Q: The target is a putative addiction module antidote protein from Slackia: MRTKFTSWDIQEYLKTEEDIADYLNAAIEENDPEFLQVALGDIARARGMMELSRQTGLSREHLYRALSKDGNPRIKTVEKILDALGVEMVFRKKSPKGKSADSVM

The starting nanobody, numbered sequentially along its chain, is: QVQLVESGGRLVQTGGSLRLSCAASGDTSSIKFMGWFRQAPGKEREFVAAISRSGRLTYYADSVAGRFTISRDNAKNTVALQMNSLKPEDTAIYYCAALLKYGGVSDFDYWGQGTQVTVSS

In silico complex, binder last:
């Protein structure tokens, strides 16, 4: 059997808490609503759905639904998942770049 | 839907540097990642590097980490691979590739024709 390797597995690069935080932050910055949802799913699968289920107290079925690209998890659910992943959500003041670049430049 | 054209492959000496370029055209707005793969004679094609649409995420195969740098210019829809400290084992056809989806194990959807890089001892 001869195979051509045309595929790539992002989960191989999601090893540390720093990797996870970088991936999530980049997903937000890509300005694509689907990406954040998919990124959470990638990270959960890299950690292991069974392990994440045990750590959060959520069923694997619940996690699978919440973390699908079509999922709509409650903020409390997202917080449980992020805590289990060893990352936290922080907020910063939004940059005026988009408006400044659009209106003054 | 998407066309990819690589350029810049040539013969260089061990320890040298080379910059590959890939121009994307067509429906490029759907591209999520761009990347480089390579195939040496008698070997299977292997992943080299990938970069996200914004340029914020970059990933490298262990064999090239620290020597190669992937970058992109979204205004020109181009991706570059700067290759430094080249070794004979880097000799291969280098393919540009585009991935249209996020997540999991994904096959890259579009491929260039390849550009030959040869590193002499």
């Amino acid at each position: 059997m001869r195979t051509k390797f045309t595929s790539w597995d992002i989960q191989e690069y999601l090893k540390t808490e720093e990797d996870i935080a970088d991936y999530l932050n980049a997903a937000i910055e890509e300005n694509d609503p689907e990406f954040l949802q998919v990124a959470l799913g990638d990270i959960a699968r890299a950690r292991g759905m069974m392990e994440l289920s045990r750590q959060t107290g959520l069923s694997r079925e619940h996690l699978y639904r919440a973390l699908s690209k079509d999922g709509n998890p409650r903020i409390k659910t997202v917080e449980k998942i992020l805590d289990a992943l060893g990352v936290e959500m922080v907020f910063r003041k939004k940059s005026p770049k988009g408006k400044s670049a659009d209106s003054v430049m | 839907q998407v066309q990819l054209v690589e350029s810049g492959g040539r013969l260089v000496q061990t320890g040298g540097s080379l910059r590959l370029s890939c121009a994307a055209s067509g429906d490029t707005s759907s591209i999520k990642f761009m990347g480089w793969f390579r195939q040496a004679p008698g070997k299977e094609r292997e992943f080299v590097a990938a970069i996200s649409r914004s340029g914020r995420l970059t990933y490298y195969a262990d064999s090239v980490a620290g020597r190669f740098t992937i970058s992109r210019d979204n205004a020109k829809n181009t991706v570059a691979l700067q290759m430094n400290s080249l070794k004979p084992e880097d000799t291969a056809i280098y393919y540009c590739a585009a991935l249209l989806k996020y997540g999991g194990v994904s096959d890259f959807d579009y491929w260039g024709q390849g550009t030959q890089v040869t590193v002499s001892s």

A: All structures and binding outcomes here are computed, and none has been checked by experiment.

Q: After Leu99→Gln/Gly103→Ala in CDR3, does the nanobody bind more or less avidly?

A: Apparently neither: predicted binding is about the same, and the parent sequence stays. Gln99 only grazes target Trp8, which leucine rested against, and Ala103 finds no lasting partner. The nanobody shifts, and its Lys32 gains a salt bridge to target Asp42 while framework contacts with target Phe5 and Thr6 disappear, perhaps an even trade.

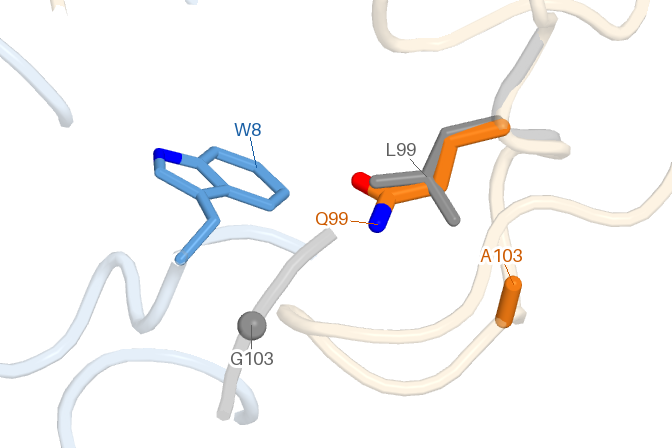
Leu99→Gln/Gly103→Ala near target Trp8, with the old binder overlaid on the new pose, old side chains gray, new ones orange and target residues blue. The close-ups each come from a single predicted structure, whose polar contacts are dashed; some don't hold up in repeat predictions, and the text doesn't count them.

Q: Would Ser29→Phe/Ser54→Asn/Gly104→Phe improve on the parent sequence?

A: Yes, it is a predicted improvement, and all three are carried forward. Phe104 keeps glycine's backbone hydrogen bonds to target Ile10 and Asp42 and sets a ring among target Ile10, Gln11, Leu14, Tyr23, Asp42 and Ile43. In CDR2, Asn54 retains serine's hydrogen bonds to target Glu30 and fits against it more closely. Phe29, in CDR1, has no steady partner. Covering greasy surface with Phe104 plausibly helps, though no substitution is isolated.

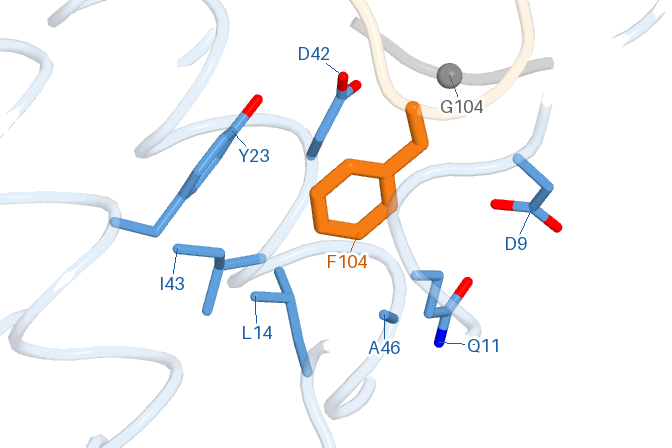
Gly104→Phe among target Gln11, Leu14, Tyr23, Asp42 and Ile43.

Q: What is the expected effect of Tyr102→Val/Gly103→Ala?

A: It is expected to diminish binding. Tyr102 hydrogen-bonds to target Asp32 and lies against Glu34, Phe35 and Val38, whereas the shorter valine reaches only Phe35. Ala103 adds little, and the binder's Phe104 loses side-chain contact with target Ile10, Leu14 and Tyr23.

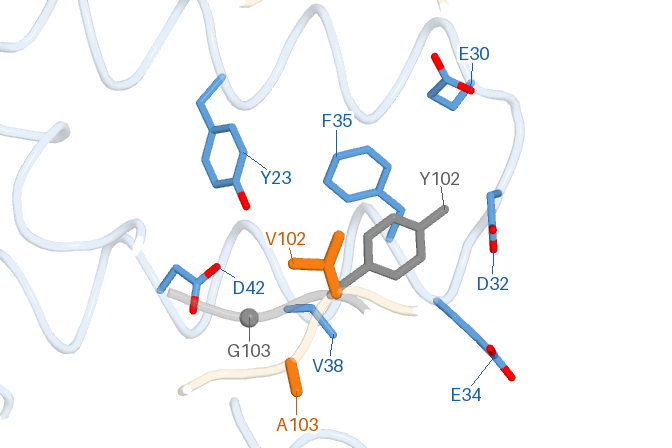
Tyr102→Val/Gly103→Ala beside target Asp32, Glu34, Phe35 and Val38.

Q: Would Leu99→Gln/Phe104→Gly/Asp107→Ser be worth keeping?

A: No, predicted binding declines. Gln99 still meets target Trp8, and Ser107 gains a hydrogen bond to target Lys4. But glycine gives up all the ring's contacts and the backbone bond to target Ile10, which probably outweighs that gain.

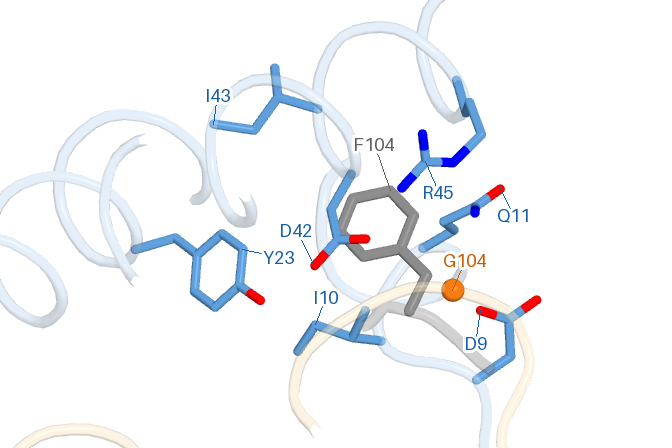
Phe104→Gly near target Ile10, Gln11, Tyr23 and Asp42.

Q: Does Phe33→Leu/Asn54→Asp/Tyr59→Leu make binding tighter or looser?

A: Looser, in the prediction, and the pose moves. Leu33 in CDR1 keeps target Trp8 but loses Ile10, while Leu59 in CDR2 keeps tyrosine's partners, target Trp8, Ile10 and Tyr13. Asp54 loses the hydrogen bonds to target Glu30, plausibly because two negative charges repel.

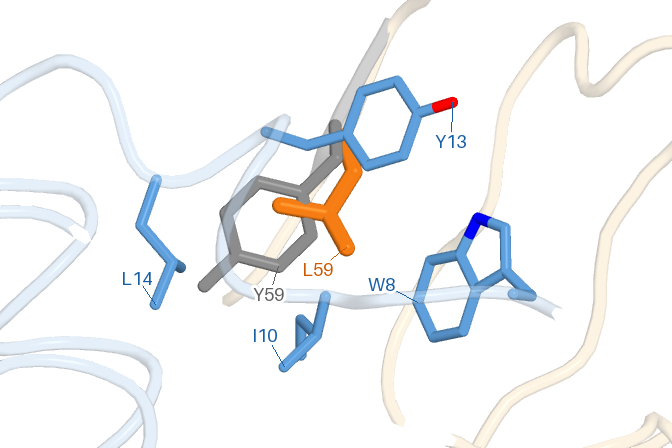
Tyr59→Leu beside target Trp8, Ile10 and Tyr13, with the old binder overlaid on the new pose.

Q: Is Gly103→Ala/Phe104→Gly a step up from the parent sequence?

A: No, it is a predicted setback. Ala103 brushes the target as lightly as glycine does. Gly104 keeps both backbone hydrogen bonds this time, which suggests that the missing ring itself matters. The binder's Asn54 also loosens its hold on target Glu30.

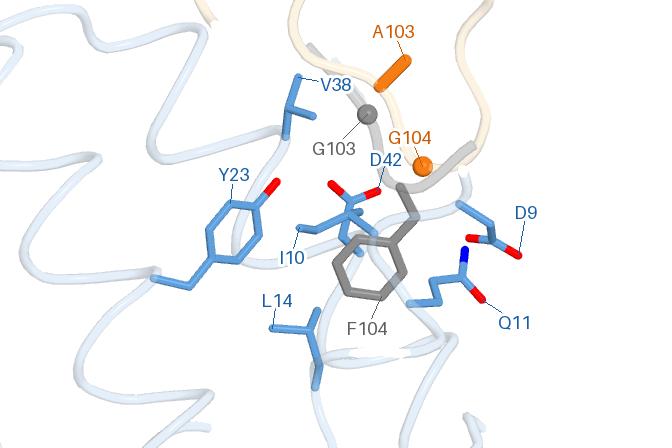
Gly103→Ala/Phe104→Gly near target Ile10, Leu14, Tyr23, Val38 and Asp42.

Q: What should Arg53→Tyr/Phe104→Val do to binding?

A: It is expected to weaken it. Arg53 in CDR2 forms a salt bridge with target Glu30, while the uncharged tyrosine finds no stable contact. Val104 is hydrophobic but short and branched, and it retains neither the ring's close fit nor the backbone bonds.

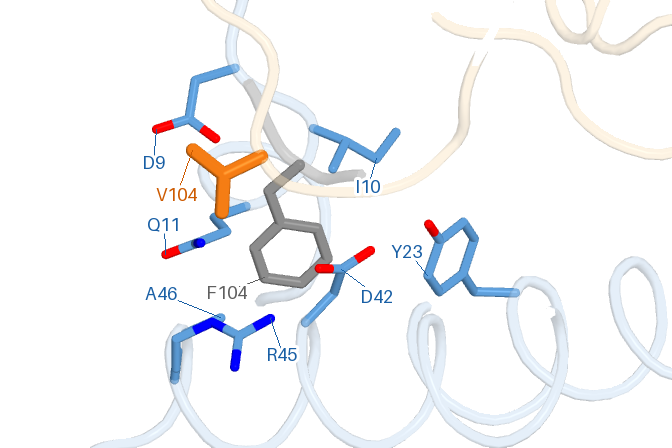
Phe104→Val near target Ile10, Gln11, Tyr23 and Asp42.

Q: Does Leu57→Trp/Tyr102→Trp/Asp107→Thr merit adopting?

A: No, predicted binding falls sharply. Trp57 in CDR2 trades leucine's contacts with target Ala26 and Phe35 for Trp8, Ile10 and Asp22. Trp102 moves toward target Tyr23, Ala26 and Glu30, losing the hydrogen bond to Asp32, and Thr107 remains peripheral. The larger rings may force the accompanying change of pose, which costs the binder's Lys32 its salt bridge with target Asp32.

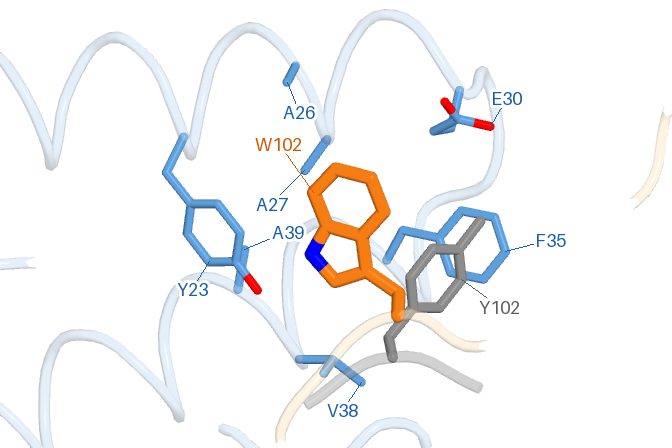
Tyr102→Trp among target Tyr23, Ala26, Glu30 and Phe35.

Q: With Arg53→Asn/Arg56→Trp/Phe104→Gln, is binding more or less avid?

A: Less avid, the modelling suggests. Asn53 reduces the salt bridge with target Glu30 to a hydrogen bond. Trp56 lies along target Asn25, Ala26 and Glu29 but gives up arginine's bridge to Glu29. Gln104 hydrogen-bonds to target Gln11 and Arg45, apparently too little to offset the lost ring and charges.

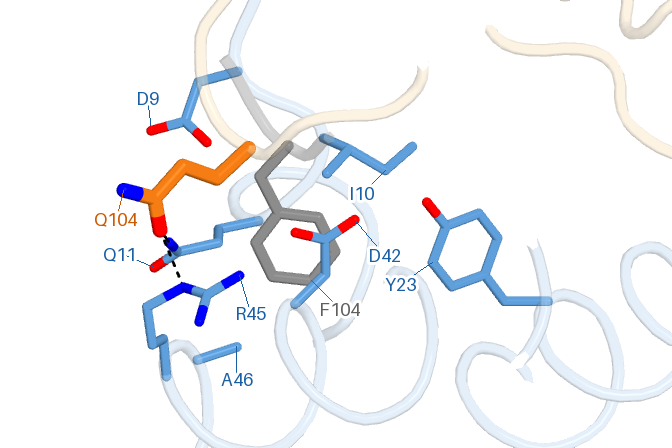
Phe104→Gln near target Ile10, Gln11, Asp42 and Arg45.

Q: Would switching to Arg53→Lys/Val105→Trp be an improvement?

A: No, it is predicted to bind less well. Lys53 keeps the positive charge yet loses the bridge to target Glu30, so arginine's shape may matter too. Trp105 leaves valine's place against target Asp9 and only skims Trp8. The binder shifts, breaking Phe104's backbone bond to target Ile10.

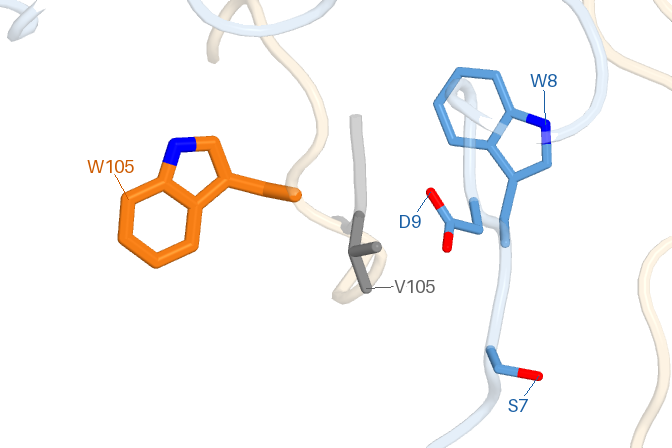
Val105→Trp beside target Ser7, Trp8 and Asp9.

Q: What effect is expected from Arg53→Met/Ser106→Asn?

A: A large loss of binding is expected. Neutral Met53 cannot form the salt bridge to target Glu30, and Asn106 loses serine's backbone hydrogen bond with target Trp8. CDR2 and CDR3 thus each lose an anchor, and the binder's Tyr102 also leaves target Asp32 and Glu34.

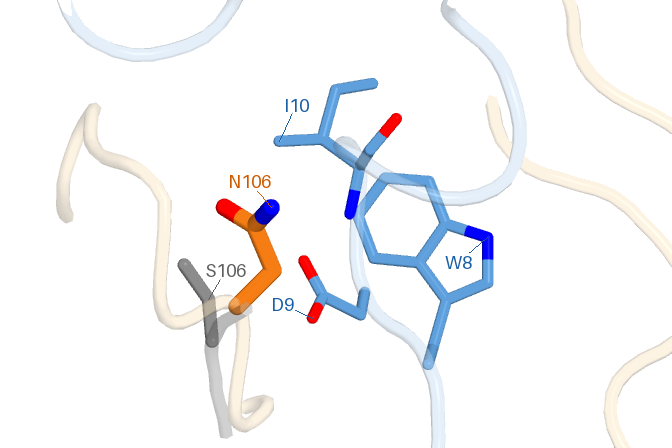
Ser106→Asn beside target Trp8, Asp9 and Ile10.

Q: Is Arg56→Lys/Asp107→Ser worth retaining?

A: No, modelled binding weakens. Lys56 preserves the bridge to target Glu29, shedding both a hydrogen bond to the backbone of target Ser100 and an unfavorable approach to target Arg92. Position 107 stays marginal. These local changes explain little, though the binder's Phe104 also loses its backbone bond to target Ile10.

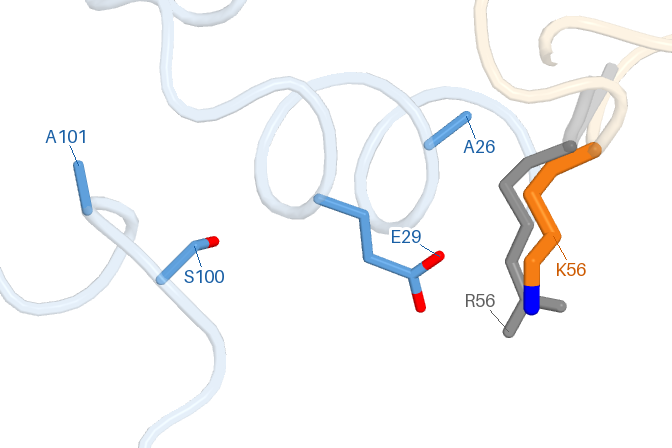
Arg56→Lys near target Ala26, Glu29 and Ser100.

Q: After Leu99→Gln/Tyr102→Val, is the target held more or less tightly?

A: More tightly, by prediction, and this becomes the parent sequence. Locally both lose contact: Gln99 hardly reaches target Trp8, and Val102 gives up tyrosine's network for a light touch on target Val38. But the nanobody resettles. Its Lys32 switches its bridge from target Asp32 to Asp42, its Arg53 bridges both target Glu30 and Asp32, and its Phe104 moves to target Gly41, Met49, Tyr64 and Leu67. Both substitutions appeared in unsuccessful variants, so the gain probably depends on this combination and its new pose.

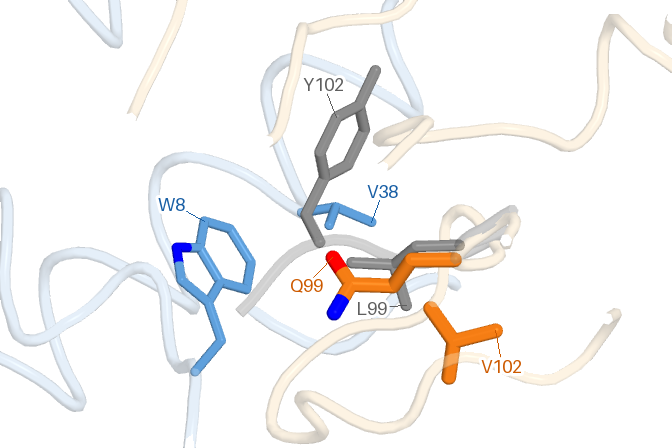
Leu99→Gln/Tyr102→Val near target Trp8 and Val38, with the old binder overlaid on the new pose.

Q: Would Ile31→Asn/Arg53→Lys/Phe104→Trp improve on this parent sequence?

A: No, it is a major predicted setback. Asn31 in CDR1 loses a faint contact with target Phe35. Lys53 still touches target Glu30 but forms neither of arginine's salt bridges. Trp104 leaves the hydrophobic patch around target Met49, Tyr64 and Leu67 for Arg45, perhaps being too large to sit there.

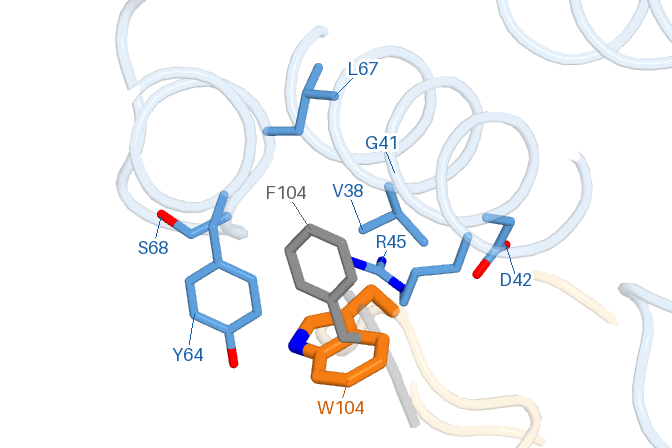
Phe104→Trp near target Gly41, Arg45, Tyr64 and Leu67.

Q: How is Arg56→Leu/Gly103→Ala expected to affect binding?

A: It is expected to enhance it, and both are carried forward. Leu56 sacrifices the bridge to target Glu29 but nestles against that residue and Ala26. Ala103, which brought no evident benefit earlier, now settles its methyl group against target Val38. The binder's Asp107 also gains a salt bridge to target Lys4. Any of these could contribute.

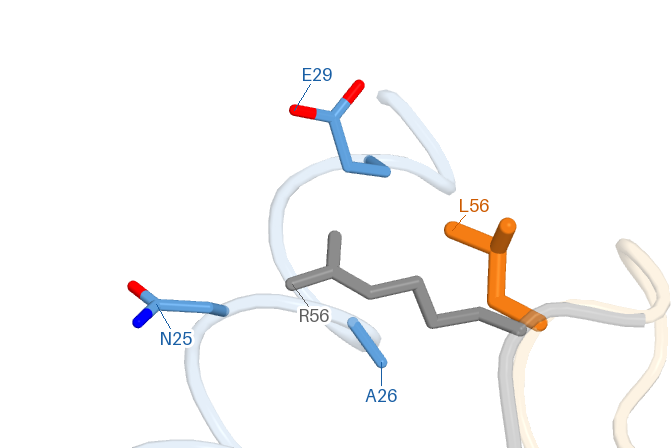
Arg56→Leu beside target Asn25, Ala26 and Glu29.

Q: Would Ser52→His/Ala103→Tyr be worth adopting?

A: No, predicted binding drops steeply. His52 in CDR2 meets target Ala26, where serine only brushed Glu30, and Tyr103 extends beyond target Val38 to Gln37, Leu67, Ser68 and Lys69. However, the binder's Arg53 loses its bridge to target Asp32, and its Asn54 loses a hydrogen bond to target Glu30. The added bulk seems to disturb more valuable contacts.

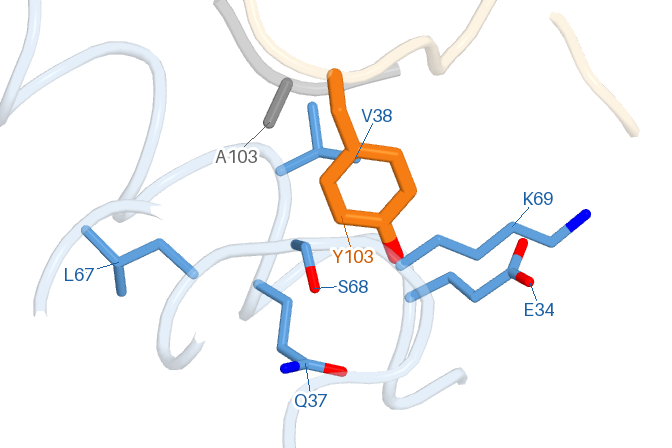
Ala103→Tyr among target Gln37, Val38, Leu67, Ser68 and Lys69.

Q: Does Ser106→Leu/Asp107→Ser raise or lower affinity?

A: It lowers predicted affinity. Leu106 lies against target Asp9 just as serine does, gaining no partner. Ser107 still touches target Lys4 but lacks the charge for a salt bridge, the likeliest cost.

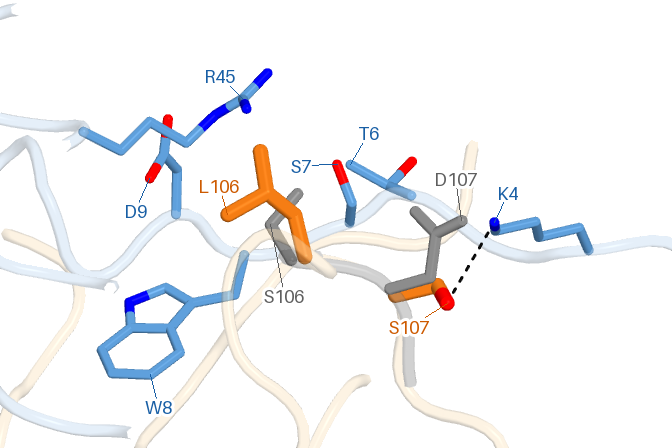
Ser106→Leu/Asp107→Ser near target Lys4, Trp8 and Asp9.

Q: Would Phe29→Ser/Asn54→Ala be an advance?

A: No, it is predicted to be much weaker. Ser29 loses only a glancing contact with target Asp32. Ala54 keeps the backbone hydrogen bond to target Glu30 but cannot make the side-chain one, which may be the larger loss. The bridge from the binder's Asp107 to target Lys4 also disappears.

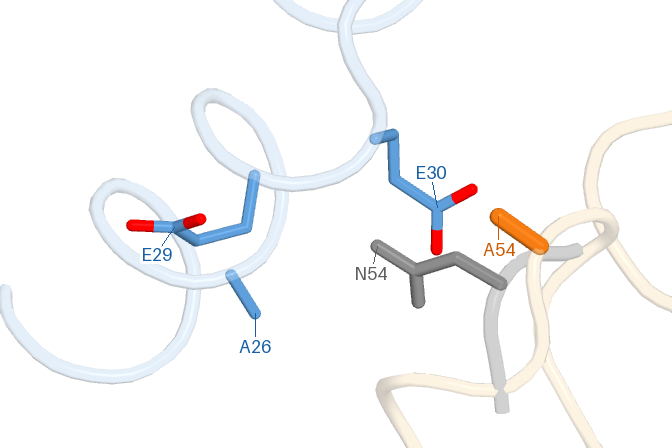
Asn54→Ala near target Ala26, Glu29 and Glu30.

Q: Which design is best overall?

A: The one from the Arg56→Leu/Gly103→Ala trial, which also carries Ser29→Phe/Ser54→Asn/Leu99→Gln/Tyr102→Val/Gly104→Phe. It is predicted to bind far better than the starting nanobody, with moderate confidence in its interface.

Its sequence is: QVQLVESGGRLVQTGGSLRLSCAASGDTFSIKFMGWFRQAPGKEREFVAAISRNGLLTYYADSVAGRFTISRDNAKNTVALQMNSLKPEDTAIYYCAAQLKVAFVSDFDYWGQGTQVTVSS

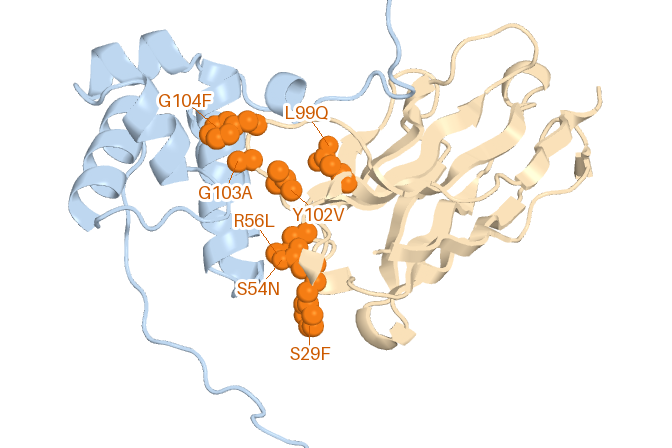
The whole final complex, with the target pale blue, the binder pale orange and side chains that differ from the start as orange spheres.

Q: What does this target want from a binder?

A: The predictions favor aromatic and aliphatic cover for target Trp8, Ile10, Tyr13 and Tyr23, supplied by the binder's Phe33, Phe37, Phe47, Leu57, Tyr59 and Phe108. They favor phenylalanine at binder position 104, against target Met49, Tyr64 and Leu67 in the final pose, and compact nonpolar side chains at 56 and 103, against target Ala26 and Val38.

The target's acidic residues suit positive partners: binder Arg53 for Glu30 and Asp32, Lys101 for Asp32 and Glu34, and Lys32 for Asp42. The predictions also favor a neutral hydrogen-bond donor such as Asn54 facing target Glu30, and an acid at binder position 107 facing target Lys4.

They disfavor replacing binder Arg53 or Phe104, even with similar residues, putting an acid or alanine at 54, and adding bulky rings at 52, 57, 103 or 105. Because substitutions came in groups, these preferences are inferences, and some, like Gln99 and Val102, appear to depend on the pose.